User: A loop phenylalanine stands out at the site where a nanobody meets its target, the molybdopterin synthase sulfur carrier subunit from unclassified Nitrososphaerota.

Target: MTLKVRTFAILREIVGKGQMTLELPRQNEGTTVADLRRRILELYPEIPARKIPFGIAVNAKIVDDKSIINDFDEIALLPPISGG

Starting nanobody: QVQLQESGGGLVQAGESLRLSCAASGGTEDINVMGWFRQAPGKEREFVASIRLSDGSTYAMDFVKGRFTISRDNSKNTLYLQMNSLKPEDTAVYYCAARVIIDYEDYVQFIVYWGQGTQVTVSS

This is the structural model for those sequences.
Amino acid sequence: MTLKVRTFAILREIVGKGQMTLELPRQNEGTTVADLRRRILELYPEIPARKIPFGIAVNAKIVDDKSIINDFDEIALLPPISGG
Amino acid sequence: QVQLQESGGGLVQAGESLRLSCAASGGTEDINVMGWFRQAPGKEREFVASIRLSDGSTYAMDFVKGRFTISRDNSKNTLYLQMNSLKPEDTAVYYCAARVIIDYEDYVQFIVYWGQGTQVTVSS
């Protein structure tokens, strides 16, 4: 499964660009947001090391980790925006 | 550049079957995934099923799993959706979709091509 993932703010700085392409294995039960999160953390160890929180939006809606991702979904990583 | 034409929709009674077809033409060698979406009146377009062209692997959403089967005829560049045990809630316009990945030097572009849609109406 090939996905385009948009990045913003601190995540864009860590990834080095405003988007990335990710490959995830296709699973019979479906590929989940949790699978996507795990892959991102593997590729960018600075994220868990600095404890940078982020949400995952699928088609402009923040979803939980149990949500299924399809091949046509648009993915964005949303870090906290507030100064706090 | 890719053109998609759906067919096979119609009016059926609950419990019956339909087979949708989607003929692809144009730059079809560049397509990496094909799929079906549907849009019921007053609702957003929703994903139904997809097939990866490189290995033929498929996925279908739980609300149609076991009832709908996506498949492809490589020799005819034709995508199918076999819809069994149809329910009134399956009533929608069904759209064929094809995704192309274009790899530029500085970034990657994902382009999705859509068909015109075919109406499926399931009466009780």
């Amino acid at each position: 499964m090939t996905l385009k993932v948009r990045t913003f703010a601190i995540l864009r700085e860590i990834v080095g660009k405003g988007q990335m392409t990710l490959e995830l294995p296709r699973q019979n039960e479906g590929t989940t947001v949790a699978d996507l999160r795990r892959r991102i953390l593997e590729l960018y160890p600075e994220i868990p090391a600095r404890k940078i929180p982020f949400g995952i939006a699928v088609n402009a809606k923040i979803v939980d980790d149990k949500s299924i991702i399809n091949d046509f979904d648009e993915i964005a990583l949303l870090p906290p925006i507030s100064g706090g | 550049q890719v053109q998609l034409q759906e067919s096979g929709g119609g009016l059926v009674q609950a419990g019956e079957s339909l087979r949708l077809s989607c003929a692809a033409s144009g730059g079809t060698e560049d397509i990496n995934v094909m799929g079906w979406f549907r849009q019921a009146p007053g609702k957003e377009r929703e994903f139904v099923a997809s097939i990866r062209l490189s290995d033929g692997s498929t996925y279908a959403m739980d609300f149609v799993k076991g009832r709908f089967t996506i498949s492809r005829d490589n020799s005819k560049n034709t995508l199918y959706l076999q819809m069994n045990s149809l329910k009134p809630e399956d009533t929608a316009v069904y759209y064929c979709a094809a995704r192309v990945i274009i790899d530029y030097e500085d970034y990657v572009q994902f382009i999705v091509y859509w068909g015109q849609g075919t109406q499926v109406t399931v009466s009780s």

What surrounds that residue?

Advisor: Target Phe72 touches binder Val33, Phe37, Phe47, Ala97, Arg99 and Val112, numbered sequentially rather than by an antibody scheme. All structures and binding effects here are inferred by computation, not observed. Each step modifies the parent sequence, the best design so far.

User: Binder Val33 in CDR1 rests against target Asp71 and Phe72. What does Val33→Phe do?

Advisor: Predicted binding is greatly reduced, and no reliable pose emerges. The ring may be too bulky here.

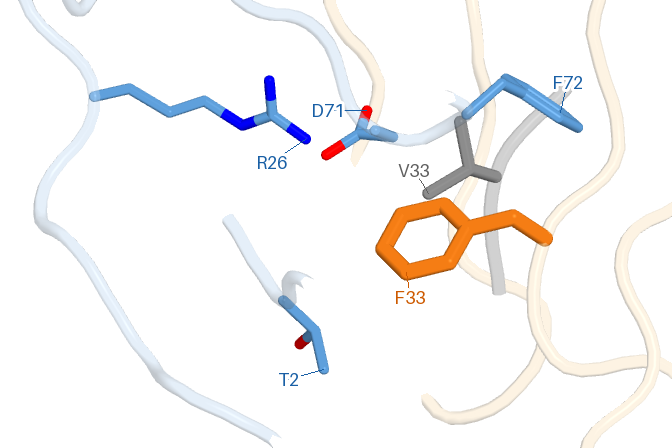
Val33→Phe near target Asp71 and Phe72, with the old side chain gray, the new one orange and target residues blue. Throughout, dashed lines are the polar contacts of just the one model drawn; the discussion ignores those that don't recur across predictions.

User: What about Tyr104→Gly/Tyr107→Val in CDR3? Tyr104 has no stable contact, and Tyr107 grazes target Gln19.

Advisor: Predicted binding is essentially unchanged. Neither new residue holds a contact, suggesting that both rings contribute little. The parent sequence stays.

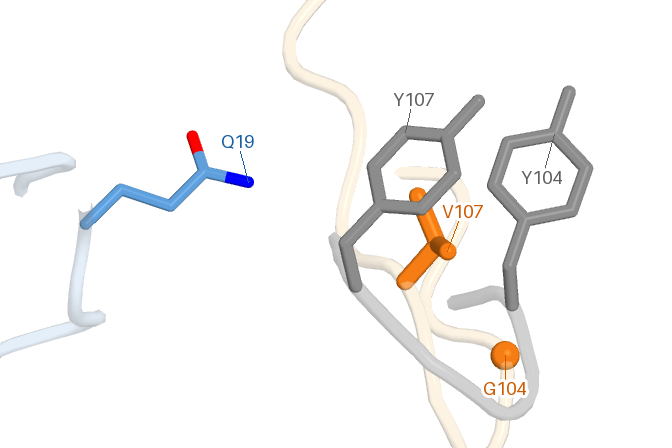
Tyr104→Gly/Tyr107→Val with target Gln19.

User: CDR3's Arg99 hydrogen-bonds to the backbone of target Thr2 and Asp71 and lies against Phe72. How does Arg99→Tyr fare?

Advisor: It sharply reduces predicted binding, leaving no dependable pose. A rigid ring probably cannot reproduce arginine's reach to both backbone sites.

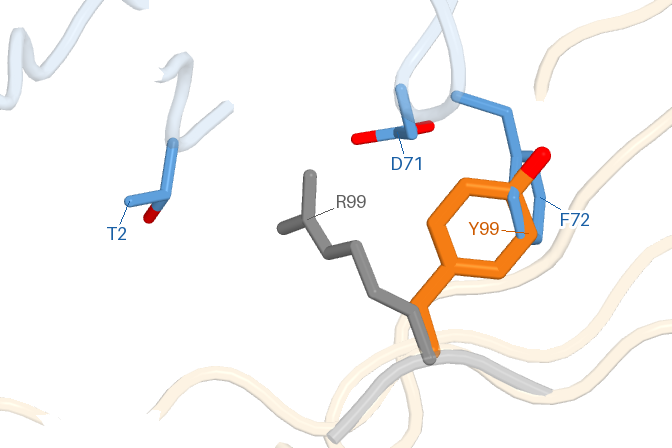
Arg99→Tyr overlaid on the earlier pose, with target Thr2, Asp71 and Phe72.

User: In Tyr59→Phe/Asp103→Glu/Gln109→Glu, CDR2's Tyr59 touches target Gly30 and Ile68, while the CDR3 pair lacks steady contacts. What happens?

Advisor: Predicted binding is improved, and this becomes the parent sequence. Phe59 keeps both contacts and adds target Arg26; neither glutamate engages steadily. Losing the hydroxyl may let the ring settle better, though no replacement is isolated.

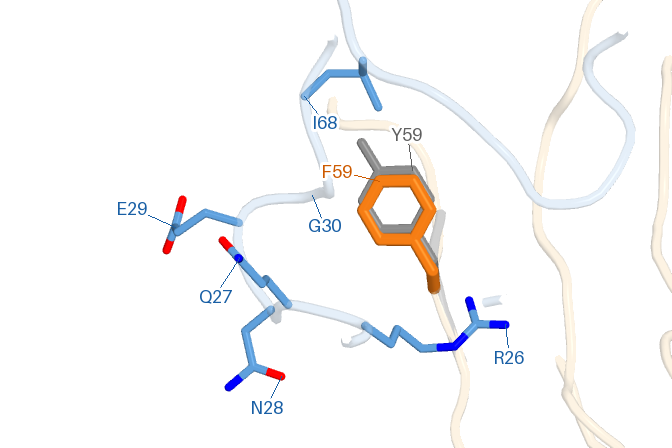
Tyr59→Phe with target Arg26, Gly30 and Ile68.

User: And Val33→Ala/Arg99→Lys/Tyr107→Thr? Val33 and Arg99 flank target Asp71 and Phe72, and Tyr107 now leans on target Gln19.

Advisor: Predicted binding is about unchanged, so none is kept. Ala33 loses Phe72, Lys99 preserves arginine's contacts, and Thr107 hydrogen-bonds to Gln19. The effects could be small or could cancel.

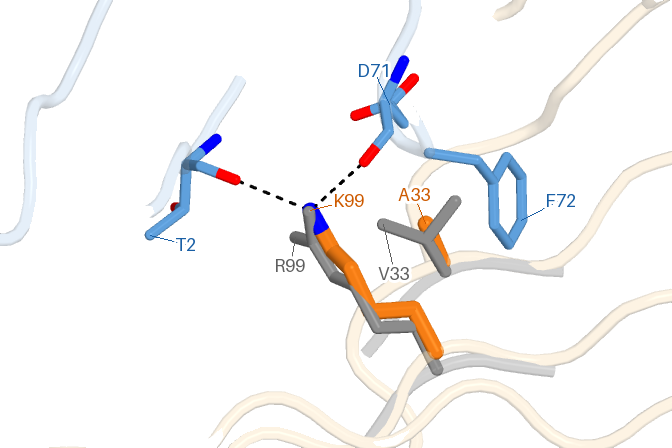
Val33→Ala/Arg99→Lys with target Thr2, Asp71 and Phe72.

User: CDR3's Ala97 touches target Phe72. What comes of Ala97→Ile?

Advisor: A large reduction in predicted binding. Ile97 still meets Phe72, but binder Val112 no longer does, so the branched side chain may disturb the pocket. A new salt bridge from binder Arg52 to target Glu23 does not compensate.

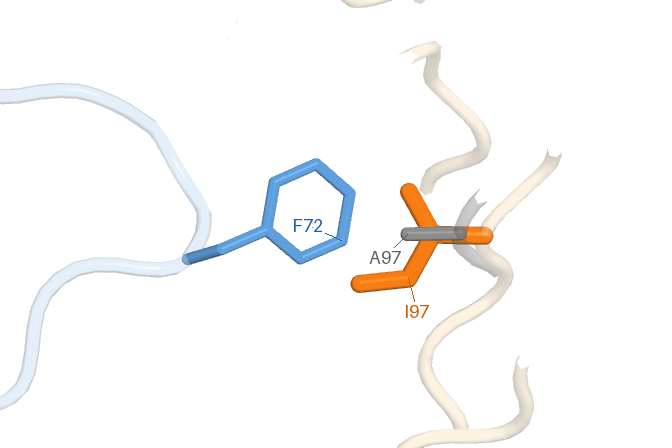
Ala97→Ile beside target Phe72.

User: In CDR3, Ala98 grazes target Phe72, and Val108 brushes target Lys4, Gln19 and Thr21. What about Ala98→Gln/Val108→Ser?

Advisor: Predicted binding is reduced. Gln98 remains marginal, and the backbone of Ser108 hydrogen-bonds to Gln19. These contacts do not explain the loss.

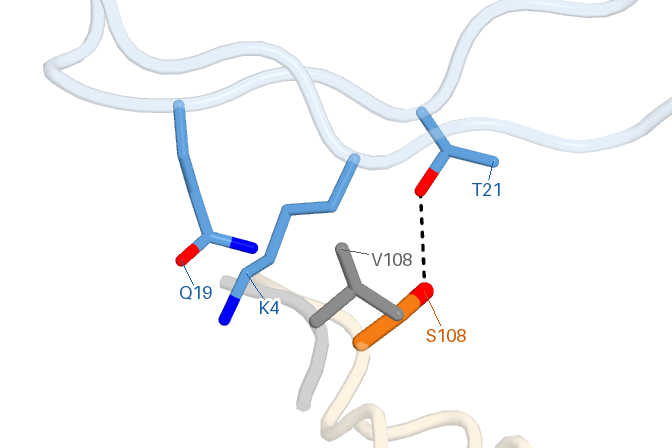
Val108→Ser with target Lys4, Gln19 and Thr21.

User: Does Tyr107→Glu matter, given that ring's contact with target Gln19?

Advisor: It leaves predicted binding practically unchanged and is not adopted. Glu107 only skims Gln19, so close packing there seems dispensable.

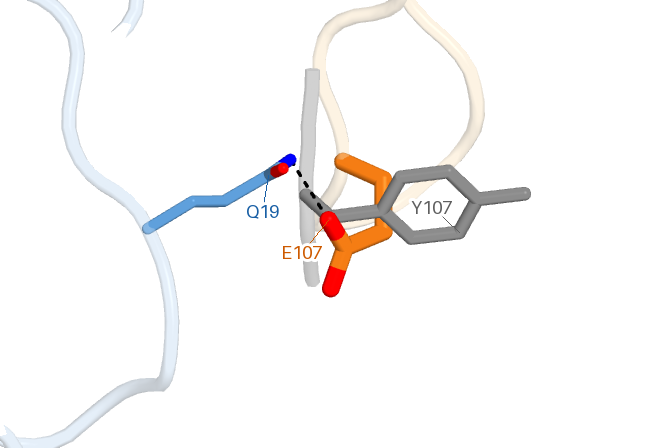
Tyr107→Glu beside target Gln19.

User: How about Arg99→Phe, at the residue bridging target Thr2 and Asp71?

Advisor: Predicted binding is heavily reduced, with no convincing pose. Phenylalanine's side chain cannot donate hydrogen bonds, which likely costs both backbone links.

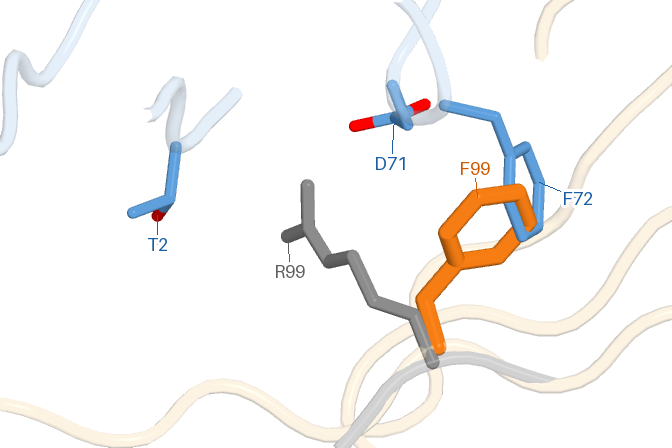
Arg99→Phe overlaid on the earlier pose, with target Thr2, Asp71 and Phe72.

User: CDR1's Gly35 just reaches target Phe72, and Phe59 meets target Arg26, Gly30 and Ile68. What follows from Gly35→Met/Phe59→Tyr?

Advisor: Greatly reduced predicted binding, and the complex cannot be placed reliably. The starting design accommodates Tyr59, so crowding by Met35 is the likelier cause, though it is not tested alone.

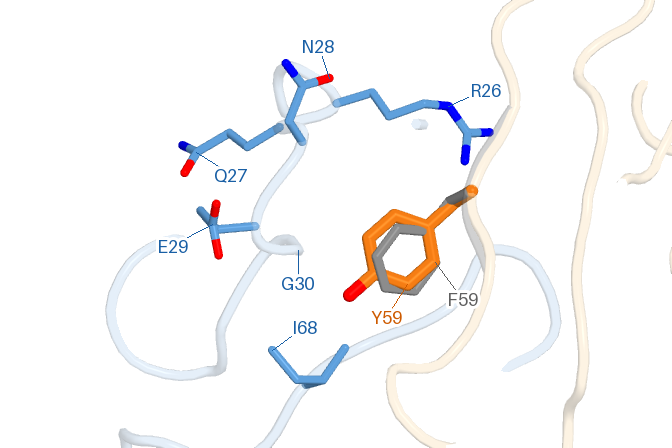
Phe59→Tyr overlaid on the earlier pose, with target Arg26, Gly30 and Ile68.

User: Phe59→Ile/Ala97→Leu changes that same ring and the alanine against target Phe72. The result?

Advisor: Predicted binding is severely reduced, without a trustworthy pose. Leu97 may overfill the pocket, as Ile97 seems to, but losing the ring could also matter.

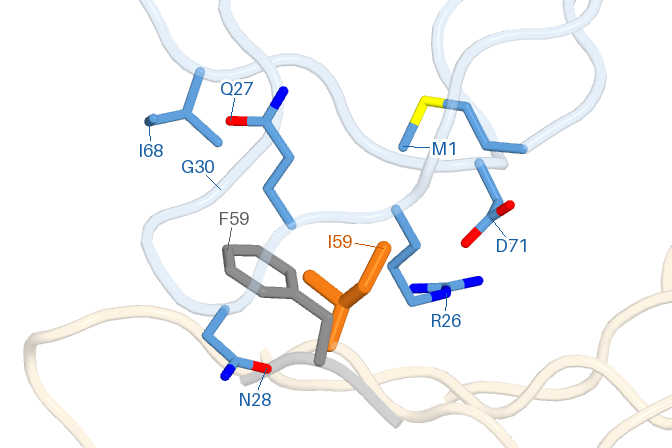
Phe59→Ile overlaid on the earlier pose, with target Arg26, Gly30 and Ile68.

User: What does Val33→Tyr do where valine meets target Asp71 and Phe72?

Advisor: It reduces predicted binding. Tyr33 keeps both contacts and hydrogen-bonds to target Thr2's backbone, while binder Ser50 gains packing against Asp71. The cost of fitting a ring may outweigh these additions.

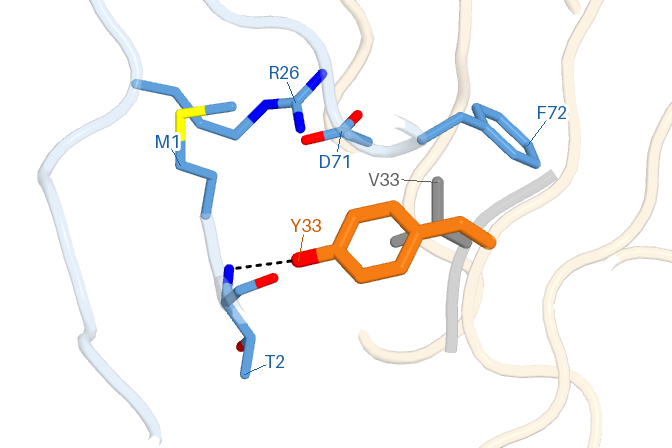
Val33→Tyr with target Thr2, Asp71 and Phe72.

User: And Val33→Leu, against those same two target residues?

Advisor: Predicted binding is reduced here too. Leu33 touches both, but binder Arg99 loses its packing with Phe72. Even modest extra bulk appears to displace a neighbour.

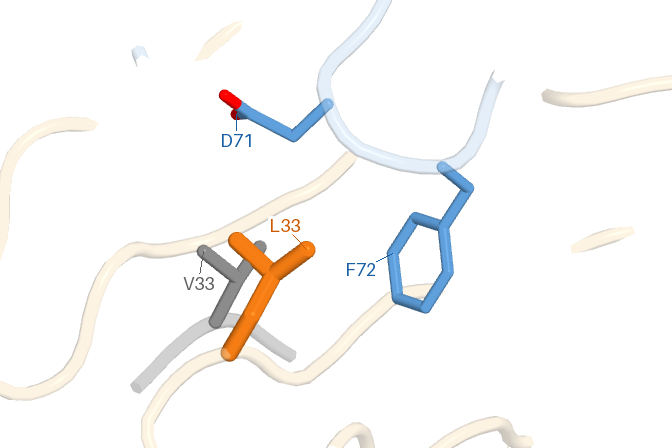
Val33→Leu with target Asp71 and Phe72.

User: Consider Ser50→Glu/Arg99→Pro/Asp106→Asn. CDR2's Ser50 hydrogen-bonds to target Arg26 and Asp71, Arg99 holds the target backbone, and CDR3's Asp106 has no stable partner.

Advisor: This step strongly reduces predicted binding and yields no reliable pose. Glu50 could repel Asp71, and proline cannot supply arginine's hydrogen bonds; their shares are unknown.

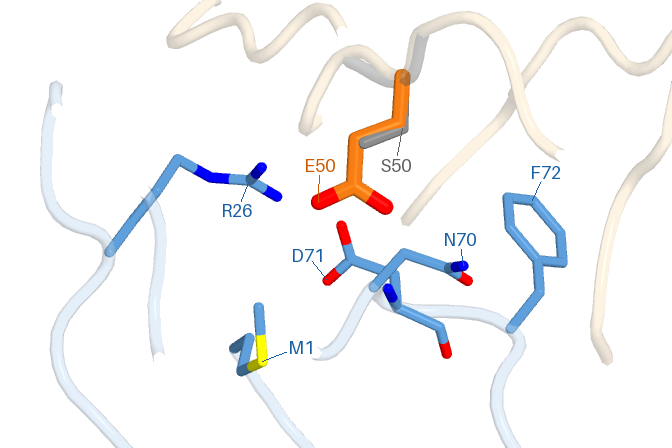
Ser50→Glu overlaid on the earlier pose, with target Arg26 and Asp71.

User: What of Val33→Phe/Arg99→Met/Phe110→Tyr? The first two border target Phe72, and CDR3's Phe110 lies along target Thr2, Leu3 and Lys4.

Advisor: Predicted binding is greatly reduced, and the pose is uncertain. Phe33 alone is damaging in the starting design and Met99 lacks side-chain donors, so little can be inferred about Tyr110.

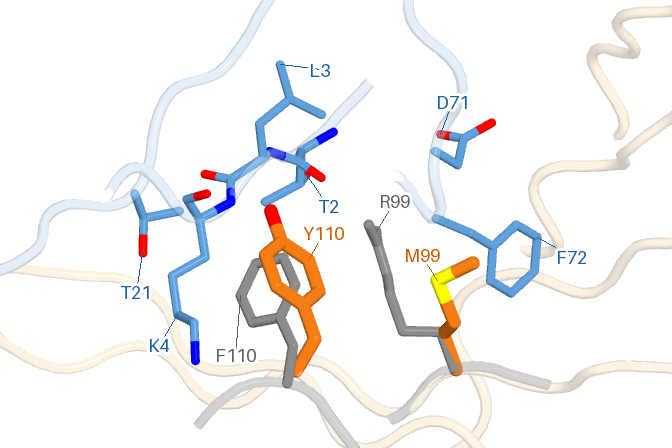
Arg99→Met/Phe110→Tyr overlaid on the earlier pose, with target Thr2, Lys4 and Phe72.

User: And Gly35→Glu/Arg52→Tyr/Ser57→Gly? Gly35 grazes target Phe72; in CDR2, Arg52 sits near the likewise positive target Arg26, to which Ser57 hydrogen-bonds.

Advisor: Together they sharply reduce predicted binding, with no credible pose. Burying a charge beside Phe72 is a plausible cause, though either CDR2 replacement may contribute.

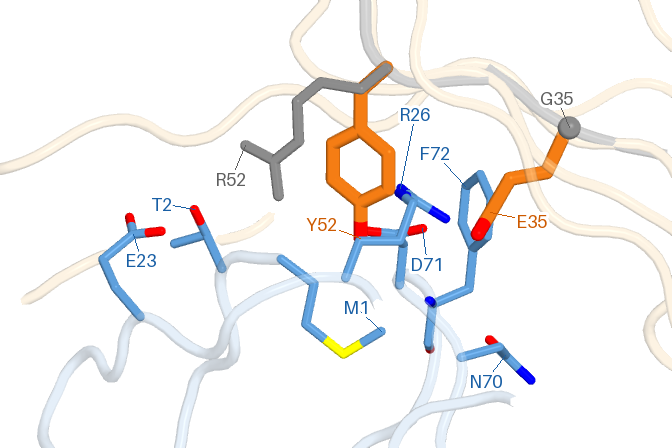
Gly35→Glu/Arg52→Tyr overlaid on the earlier pose, with target Arg26 and Phe72.

User: Ser57 bonds to target Arg26, CDR3's Ile101 brushes target Thr2, and Tyr107 touches target Gln19. How does Ser57→Tyr/Ile101→Leu/Tyr107→Lys fare?

Advisor: Predicted binding is reduced. Tyr57 rests on Arg26 and hydrogen-bonds to target Gln27's backbone, Leu101 disengages, and Lys107 only grazes Gln19. Binder Asp55 and Glu109 gain salt bridges to target Arg26 and Lys4, respectively. Losing serine's bond may matter, but the contacts give no clear explanation.

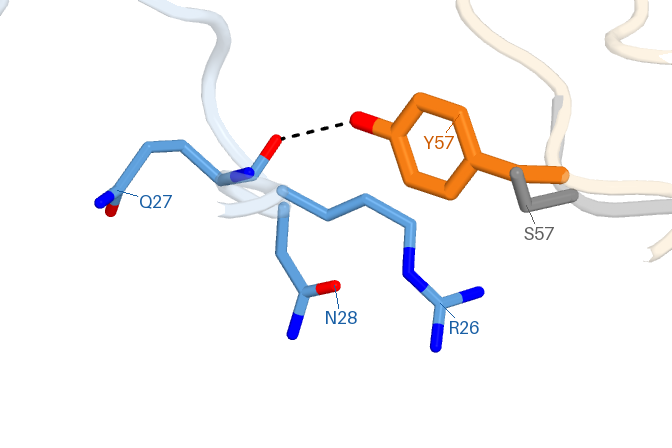
Ser57→Tyr with target Arg26, Gln27 and Asn28.

User: What does Arg52→Gly do, at the positive residue near target Arg26?

Advisor: It improves predicted binding and joins the parent sequence. Gly52 hardly touches Arg26, which now forms a salt bridge with binder Asp55, while binder Val108 and Phe110 gain packing against target Thr21. Relief of charge repulsion is the likely reason.

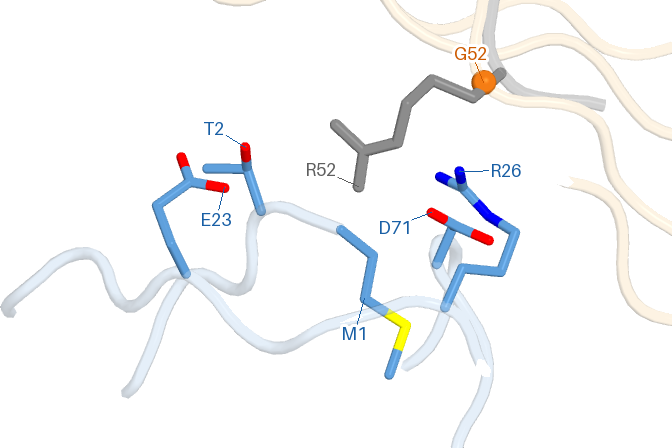
Arg52→Gly with target Glu23, Arg26 and Asp71.

User: And Arg99→Lys/Val112→Ile? Both CDR3 residues touch target Phe72, and Arg99 also bonds to the backbone of target Thr2 and Asp71.

Advisor: Predicted binding is improved, and both are kept. Lys99 retains all those contacts, and Ile112 stays against Phe72. Isoleucine may fill the pocket more snugly, but neither replacement is tested alone.

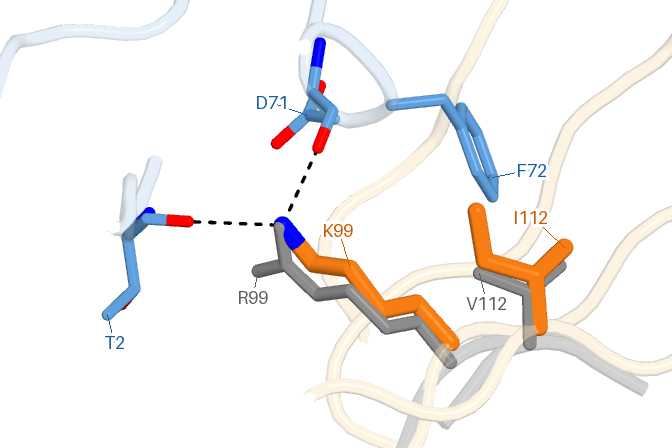
Arg99→Lys/Val112→Ile with target Thr2, Asp71 and Phe72.

User: Which design is best overall?

Advisor: The one carrying Arg52→Gly/Tyr59→Phe/Arg99→Lys/Asp103→Glu/Gln109→Glu/Val112→Ile. Its predicted binding is greatly improved over the start, and its interface is modelled with confidence.

Final sequence: QVQLQESGGGLVQAGESLRLSCAASGGTEDINVMGWFRQAPGKEREFVASIGLSDGSTFAMDFVKGRFTISRDNSKNTLYLQMNSLKPEDTAVYYCAAKVIIEYEDYVEFIIYWGQGTQVTVSS

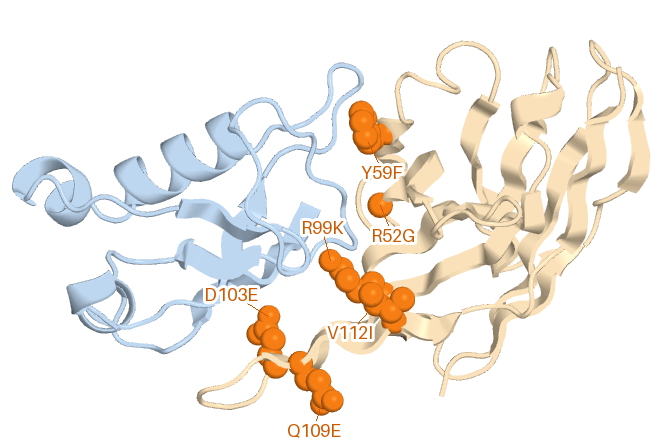
The whole final complex, target pale blue and binder pale orange, with side chains that differ from the start as orange spheres.

User: What does this target want from a binder?

Advisor: The predictions favor a close-fitting hydrophobic pocket around target Phe72, built from binder Val33, Ala97, Ile112 and the framework's Phe37 and Phe47, with Gly35 apparently leaving room. Binder position 99 suits a long, flexible donor, lysine or arginine, that reaches the backbone of target Thr2 and Asp71.

Around target Arg26, they favor binder Phe59 for packing, Ser57 for hydrogen bonding, Asp55 for charge pairing, and glycine over arginine at 52. Binder Ser50 bonds to target Asp71 and binder Lys65 to target Asn28's backbone, while binder Phe110 covers the target strand from Thr2 to Lys4. Binder position 107 seems tolerant.

They argue against enlarging binder residues 33 or 97, putting a ring at 99 and, less certainly, adding bulk at 35 or a negative charge at 50. Extra contacts do not reliably improve predicted binding when the fit around target Phe72 is disturbed.